Side-chain changes in a minibinder against Fluviicola AlkB

The target was the alpha-ketoglutarate-dependent dioxygenase AlkB from Fluviicola sp.

Target sequence: MLQFPNAQLYFQTDFLSREESNELYQYLIAAMPWENQQITLFGKTFPCPRLEAFFAADGLTYGYSGNRLTTNSFTPVLAALKKRVEEKAGTDFNAVLVNYYRDGNDSNGWHADNEKELGKNPIIASVSLGETRRFDLKHNSLDLKKQFYLSAGSLLIMAGETQHFWKHQLPKSKKVTTGRINLTFRKIK

Starting binder sequence: MDEVKEEFRKLADEEGIEDEETIQEMMEILAELYKGRNKKPPKRLRRRGQKFLFRYFGIDLSDKEMAEFMKEVVEYLEDPLRRRRRRRRRRRR

A model of the two together, with the target as the first chain:
């Protein structure tokens, strides 16, 4: 447990073994129903700098930037991983957003996981596979910053007031030439 | 004045941009771009725009593409402002 104002963070570098994480990575690359969402700025549309796949329990939807991802049913592989993540997080989850960053040109800008359907003080659990990527957190009002290097097989849990007071990003990196998958487990209310 | 800043903040909301640092950077770029809209944007502003899009959205534009996009942004900004001003004049009759 790291001590920062308005944050509850748990980070474990070896949540999955090397073999487990490699096998899962290769499987997900081939098996996920990847979607390439769009970003519209001032009437011009650009491809979102990542691929995404969304899984949830019956009839749940989850949209951002005006788009709605196709909702897929949990597969046995994803359900098994969800159970392991729930044991560490101490809560159940009913959705996972899977992000594929194909190389260092893919990214995710500054944001918080604070949509209304996630409720107050959501618990967000993130499993990382493939290439190590830098993950930045910054406090909304205090001059406080934190960086994680999210390596294959690692688990990051963000809980408590974190999504209300902190934003996070996965910045571009020209040095990175291989892909990263992130599975972000959420509880949609 | 405050009306121009409020319009840019509304645009940020429409684009789903919630990060205050991102919003402030965008507003500064747009304000300078709009102020100088009758001239080609200076190289420094185009570079700032390129860095902004890359840093916050992962969009990688060449200098030529950024210059063209900035022209499109000016046209976009002028349309809503012109329509709002025309509606105010009609209602005052």

All structures and binding effects described here were computed, and none was measured.

In the first trial, the binder change Glu32Asp seemed inconsequential for predicted binding. Neither side chain at this helix 2 position made a lasting contact with the target, so shortening it while keeping its charge probably disturbed little. The starting design remained the running best.

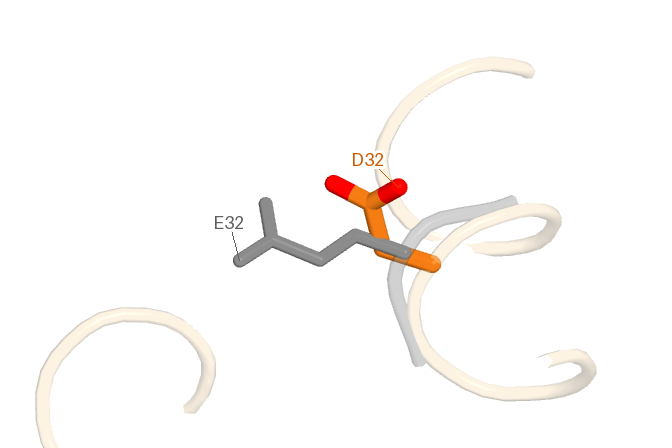
Glu32Asp is shown with the old side chain gray and the new one orange; target residues, blue in close-ups, are too distant to appear here. Each close-up shows one of several predicted models, with close polar atoms joined by dashes; the text counts only contacts that most of the models share.

Binding was next evaluated for Phe57Val+Phe69Tyr, which was predicted to hurt it. In helix 3, Phe57 had rested against target Leu41, whereas valine met target Ile39 in a shifted pose. In helix 4, Tyr69 kept the phenylalanine's contacts with target Lys44 and Phe46 and added a hydrogen bond to the backbone of target Leu41. Either the loss of a ring or the cost of burying a hydroxyl could have outweighed that bond.

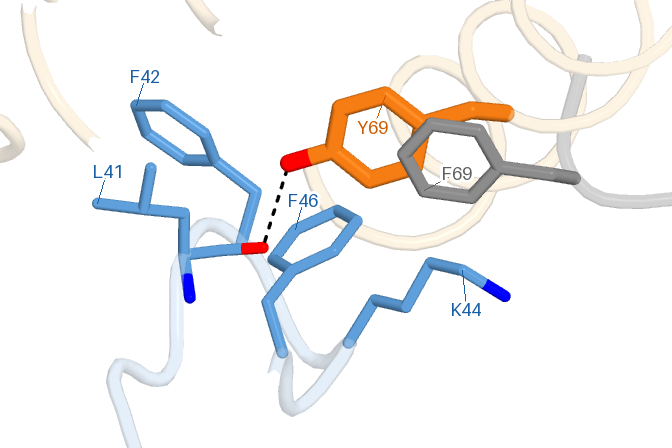
Phe69Tyr is shown with target Leu41, Phe42, Lys44 and Phe46.

What Phe57Met+Phe69Asn did to predicted binding was weaken it greatly. The binder could no longer be placed reliably on the target. Both aromatic rings were gone, and a flexible methionine and a small polar asparagine were presumably poorer partners for target Leu41 and Phe46.

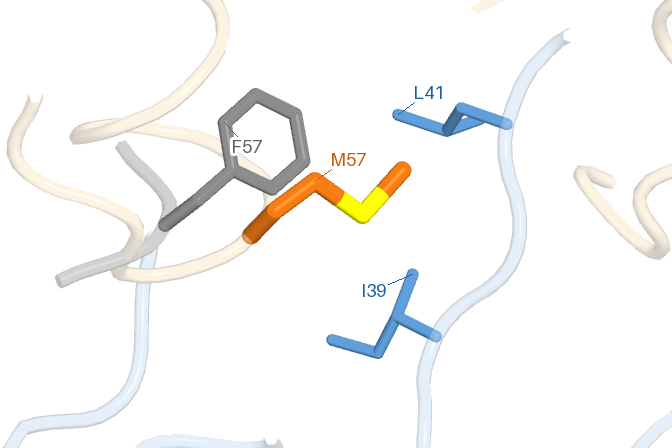
Phe57Met is shown with target Ile39 and Leu41.

Introduced into the running best, Asp19Glu+Ile59Val produced a loss in predicted binding. Both positions lay in binder loops. Asp19 had touched target Lys167, but the longer glutamate found no steady partner. Val59 still met target Phe46, although the binder moved and the backbone of its Gly58 lost a hydrogen bond to target Lys172. Either change could have been responsible.

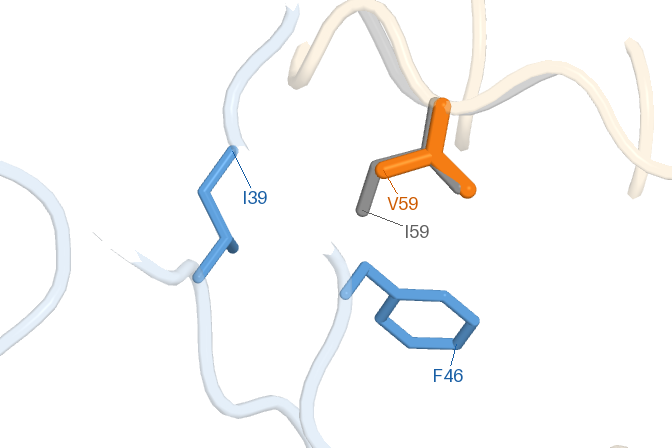
Ile59Val is shown with target Ile39 and Phe46, with the old binder overlaid on the new pose.

Glu21Tyr+Phe69Glu, when placed in the running best, seemed highly unfavorable to predicted binding, and no dependable complex emerged. The pair removed a salt bridge from Glu21 in helix 2 to target Lys138 and put a carboxylate where a ring had met target Phe46. Burying that charge would probably be costly, even near target Lys44.

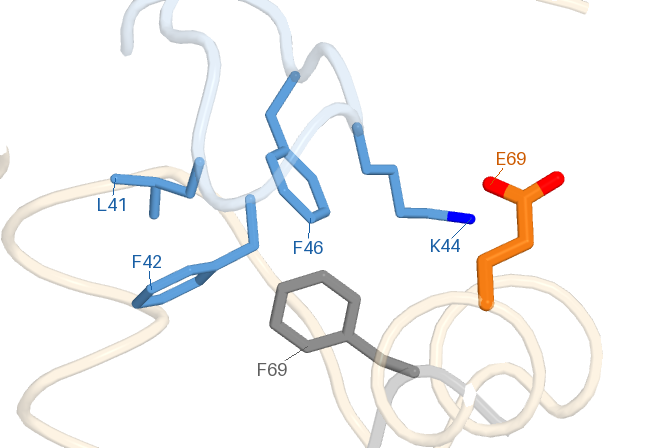
Phe69Glu is overlaid on the earlier pose, with target Leu41, Phe42, Lys44 and Phe46.

Binding was evaluated for Leu11Ala, which neither helped nor hurt in the prediction. Leu11 in helix 1 had lain against target Phe42, while alanine only grazed target Thr40 and Leu41. As the binder resettled, its Val4 reached target Phe42, and its Glu15 traded target Leu41 for contact with target Ile39 and a salt bridge to target Arg50. These gains may have offset the loss, but the change was not kept.

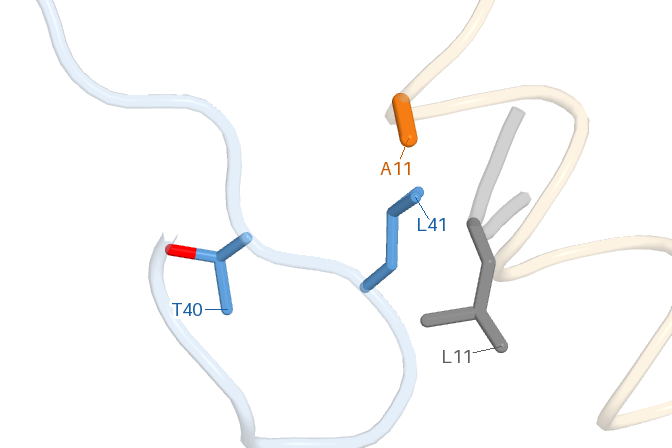
Leu11Ala is shown with target Thr40 and Leu41, with the old binder overlaid on the new pose.

What Thr22Phe+Tyr56His did to computed binding was leave it about as it was. Position 22 in helix 2 had no lasting target contact before or after. Tyr56 in helix 3 had leaned on target Trp110, whereas histidine only brushed target Gly109 and Trp110. The pose moved, and binder Glu15 left target Leu41. The contacts did not explain why these losses were tolerated.

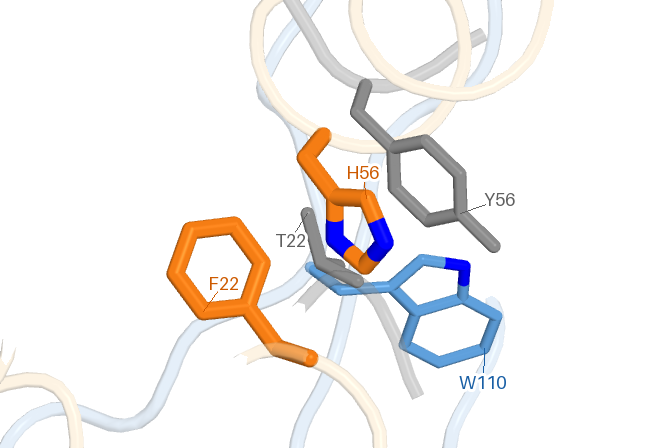
Tyr56His and Thr22Phe are shown with target Trp110.

Introduced into the running best, Asp19Pro+Ile59Ala produced a large loss in predicted binding and left the binder's placement uncertain. Proline may have strained the loop that had touched target Lys167, while alanine removed most of the hydrophobic side chain that had met target Phe46. The two effects could not be separated.

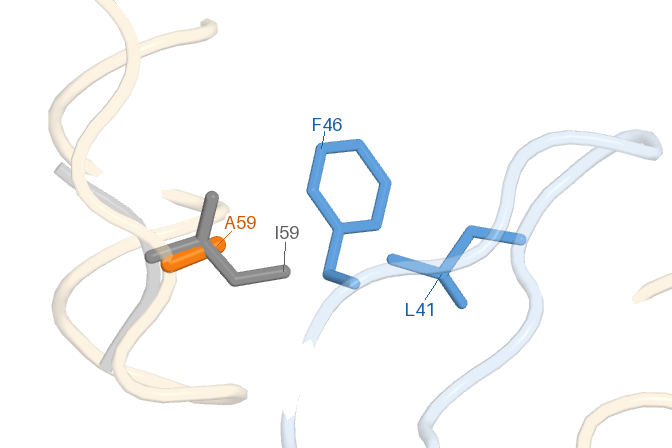
Ile59Ala is overlaid on the earlier pose, with target Leu41 and Phe46.

It seemed that Ile59Leu+Asp60Leu was unfavorable to predicted binding. In this binder loop, Ile59 had contacted target Phe46 and Asp60 had just reached target Lys172, but the variant gave no trustworthy arrangement to compare. Isoleucine's branching or aspartate's polarity may have mattered more than added hydrophobic surface.

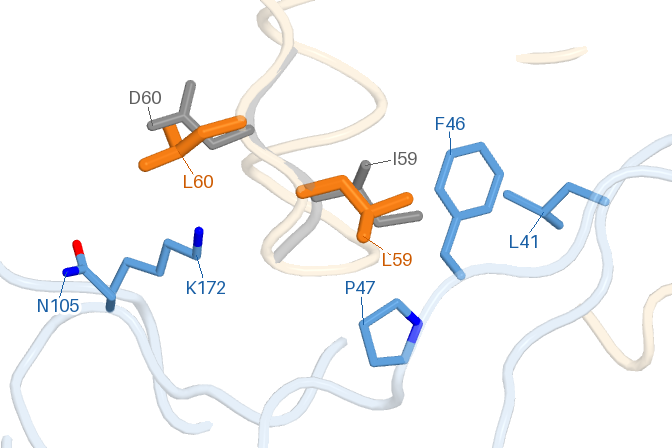
Ile59Leu+Asp60Leu is overlaid on the earlier pose, with target Leu41, Phe46, Pro47, Asn105 and Lys172.

Binding was evaluated for Phe69Ile alone, which was predicted to hurt it severely. The contacts with target Lys44 and Phe46 gave way to an unresolved pose. Hydrophobicity was evidently insufficient here, perhaps because a short, beta-branched side chain could not cover the same surface as a flat ring.

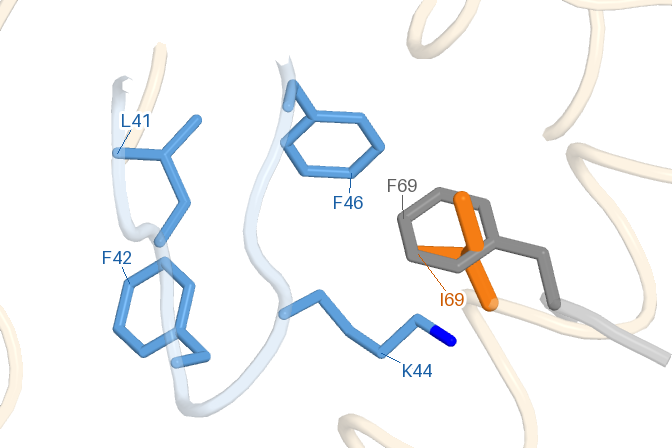
Phe69Ile is shown with target Leu41, Phe42, Lys44 and Phe46.

What Phe69Gln did to modelled binding was weaken it greatly, again without a reliable placement. A polar amide was probably a poor substitute for the ring against target Lys44 and Phe46. These two single changes suggested that losing Phe69 could have accounted for much of the damage in the pairs containing Asn69 and Glu69.

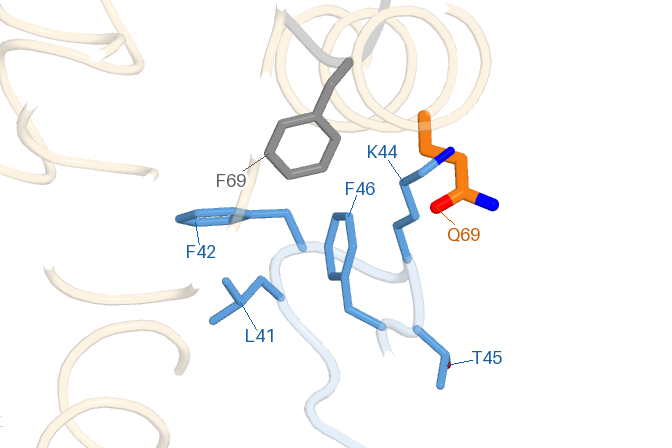
Phe69Gln is overlaid on the earlier pose, with target Leu41, Phe42, Lys44, Thr45 and Phe46.

Introduced into the running best, still the starting design, Arg55Asp produced a large gain in predicted binding. Arg55 in helix 3 had only skimmed target Trp110 and Gln169. In the shifted pose, the backbone of Asp55 formed a hydrogen bond with the backbone of target Trp110. Because that bond used no side-chain atoms, the benefit was probably indirect: a short acid may have let the helix settle near target Lys172 more easily than a long, positive arginine. This variant became the running best.

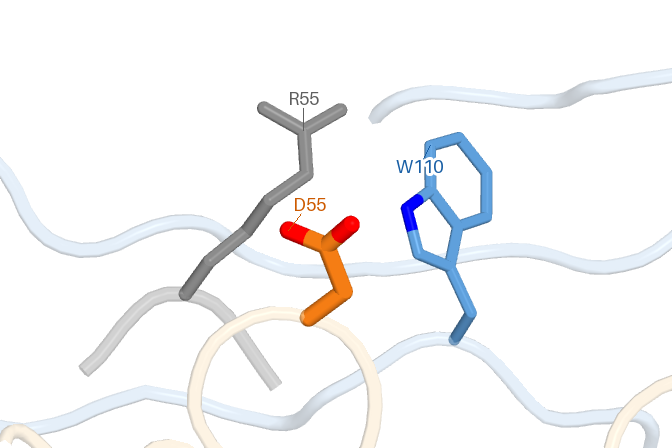
Arg55Asp is shown with target Trp110.

Phe69Leu, when placed in the new running best, seemed unfavorable to predicted binding. Leucine retained the contacts with target Lys44 and Phe46, but the binder shifted and its Leu61 lost contact with target Phe46. The smaller side chain apparently reached the same partners without supporting the surrounding packing as well.

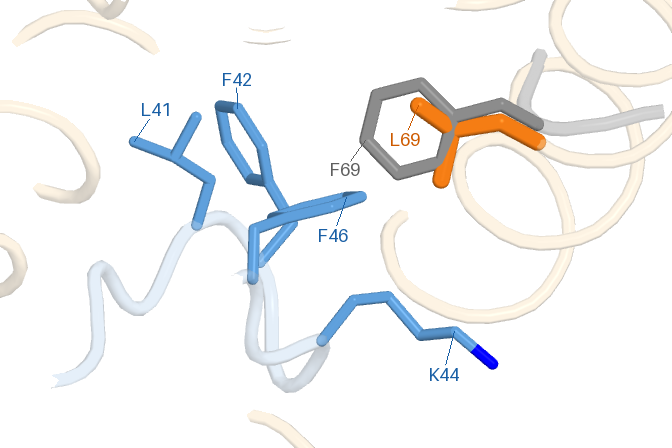
Phe69Leu is shown with target Leu41, Phe42, Lys44 and Phe46.

Binding was evaluated for Glu15Gln+Phe54Leu, which was predicted to help it. In helix 1, Gln15 preserved the glutamate's hydrogen bond to the backbone of target Phe42 and, as the pose adjusted, lay against that residue instead of target Leu41. In helix 3, Leu54 kept the contact with target Lys172. A neutral amide may have suited the hydrophobic surroundings of position 15 better than a charge, though neither change was tested alone. Both were carried forward with Arg55Asp.

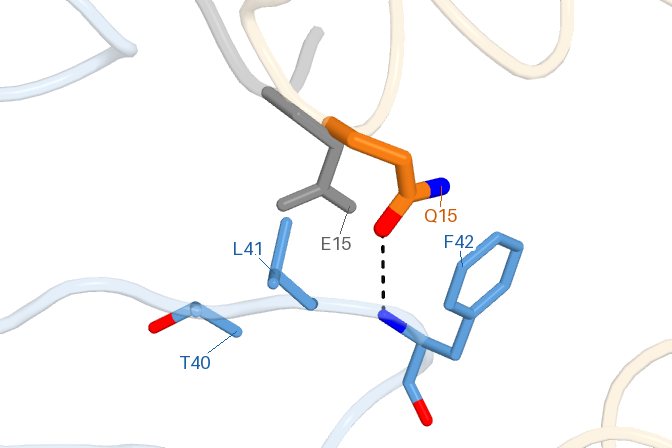
Glu15Gln is shown with target Thr40, Leu41 and Phe42.

What Glu72Met did to predicted binding was leave it essentially unchanged. The salt bridge from helix 4 to target Lys44 became a packing contact with the same residue. Lysine offers a hydrocarbon stem as well as a charged tip, which may explain the even exchange. The running best kept Glu72.

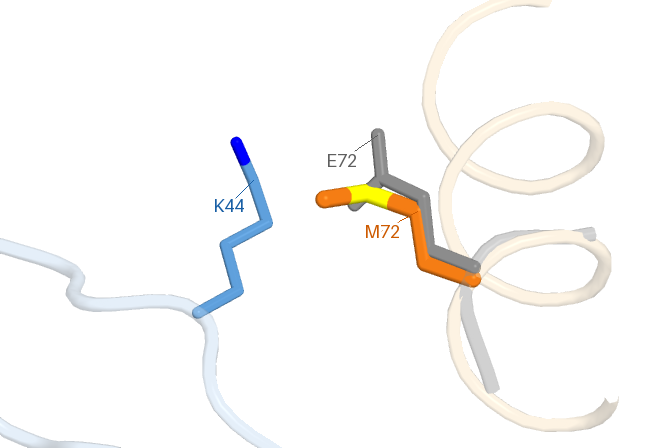
Glu72Met is shown with target Lys44.

Introduced into the running best, Lys64Ala produced no net change in computed binding and was not kept. Neither residue at this helix 4 position engaged the target steadily. Elsewhere, binder Asp19 lost its packing against target Lys167 without evident cost.

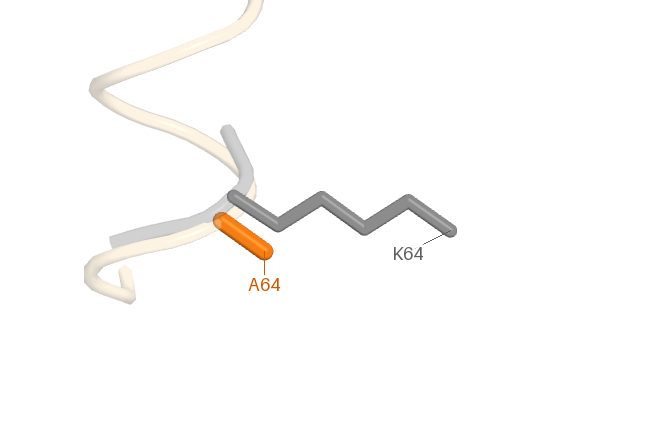
Lys64Ala is shown with no target residue near enough to draw.

It seemed that Leu54Lys+Phe57Leu was unfavorable to predicted binding. Lys54 lost the leucine's contact with target Lys172, possibly through charge repulsion. Phe57 had sat against target Ile39 and Leu41, but leucine only grazed these and target Pro49. The binder moved, gaining a hydrogen bond from its Glu18 to target Asn114 and a salt bridge from its Asp60 to target Lys172, while its Leu11 and Gln15 lost their hold on target Phe42. The new polar contacts apparently did not repay those losses.

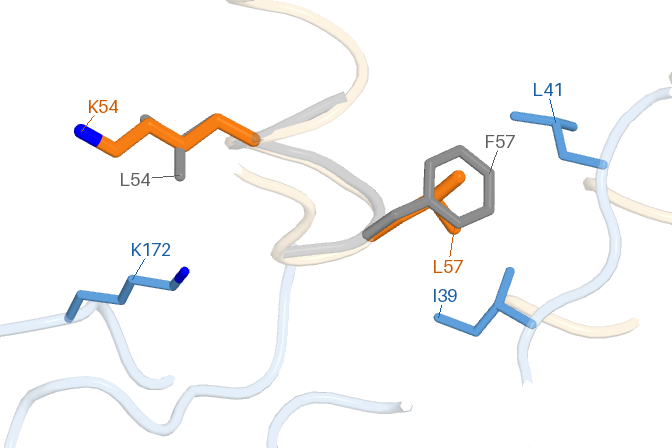
Leu54Lys+Phe57Leu is shown with target Ile39, Leu41 and Lys172.

Binding was evaluated for Glu18Lys, which was predicted neither to help nor to hurt. The loop glutamate had no steady partner, whereas lysine, in a shifted pose, touched target Asn114 and hydrogen-bonded to its backbone. Restraining a flexible side chain may have cost as much as the contact gained.

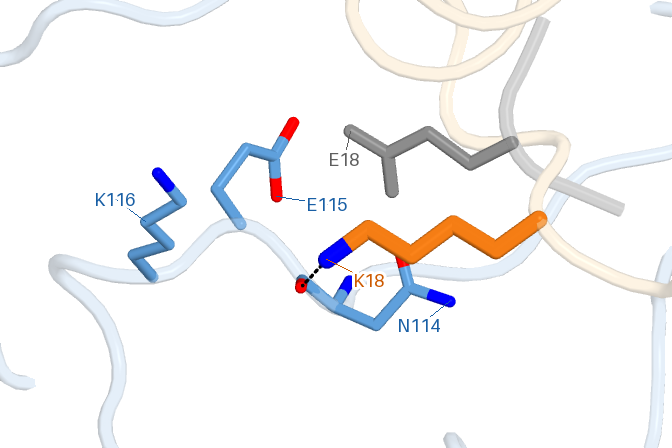
Glu18Lys is shown with target Asn114, Glu115 and Lys116, with the old binder overlaid on the new pose.

The best design overall carried Glu15Gln+Phe54Leu+Arg55Asp. It had a confidently modelled interface and was predicted to bind far better than the starting design.

Final binder sequence: MDEVKEEFRKLADEQGIEDEETIQEMMEILAELYKGRNKKPPKRLRRRGQKFLLDYFGIDLSDKEMAEFMKEVVEYLEDPLRRRRRRRRRRRR

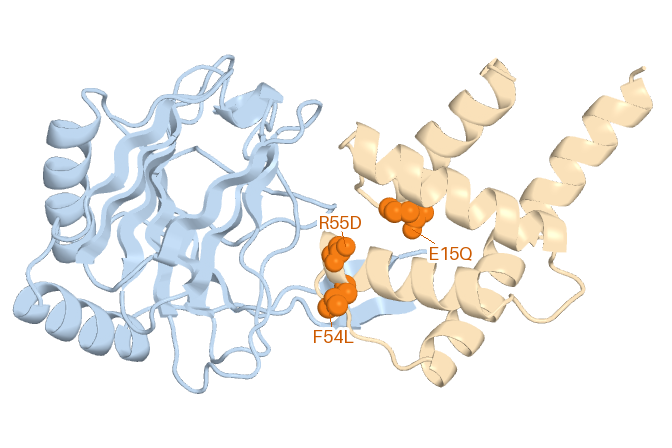
The whole final complex is shown with the target pale blue, the binder pale orange and the changed side chains as orange spheres.

The predictions favored a binder that covered the target's hydrophobic patch of Ile39, Leu41, Phe42 and Phe46. Phenylalanine at binder position 69 was the clearest preference, since isoleucine, glutamine and leucine each fared worse alone. Binder Phe57 and Ile59 also appeared worth keeping, although that evidence came only from paired changes. Target Phe42 was surrounded by binder Leu11, Met26, Leu30, Val73 and Tyr76, with Gln15 bonding to its backbone.

Near target Trp110 and Lys172, the predictions strongly favored aspartate over arginine at binder position 55, flanked by Leu54 and Tyr56 and accompanied by the backbone hydrogen bond from Gly58. Neutral Gln15 and hydrophobic Leu54 were favored as a pair. Binder Asp19 and Glu21 formed salt bridges with target Lys167, and binder Glu72 with target Lys44, though methionine served about equally there. The changes tried at binder positions 11, 18, 22, 32, 56 and 64 made little difference. The predictions argued against smaller or polar residues at position 69 and, less certainly, against trimming positions 57 and 59 or placing a positive charge at 54, even when new polar contacts appeared in exchange.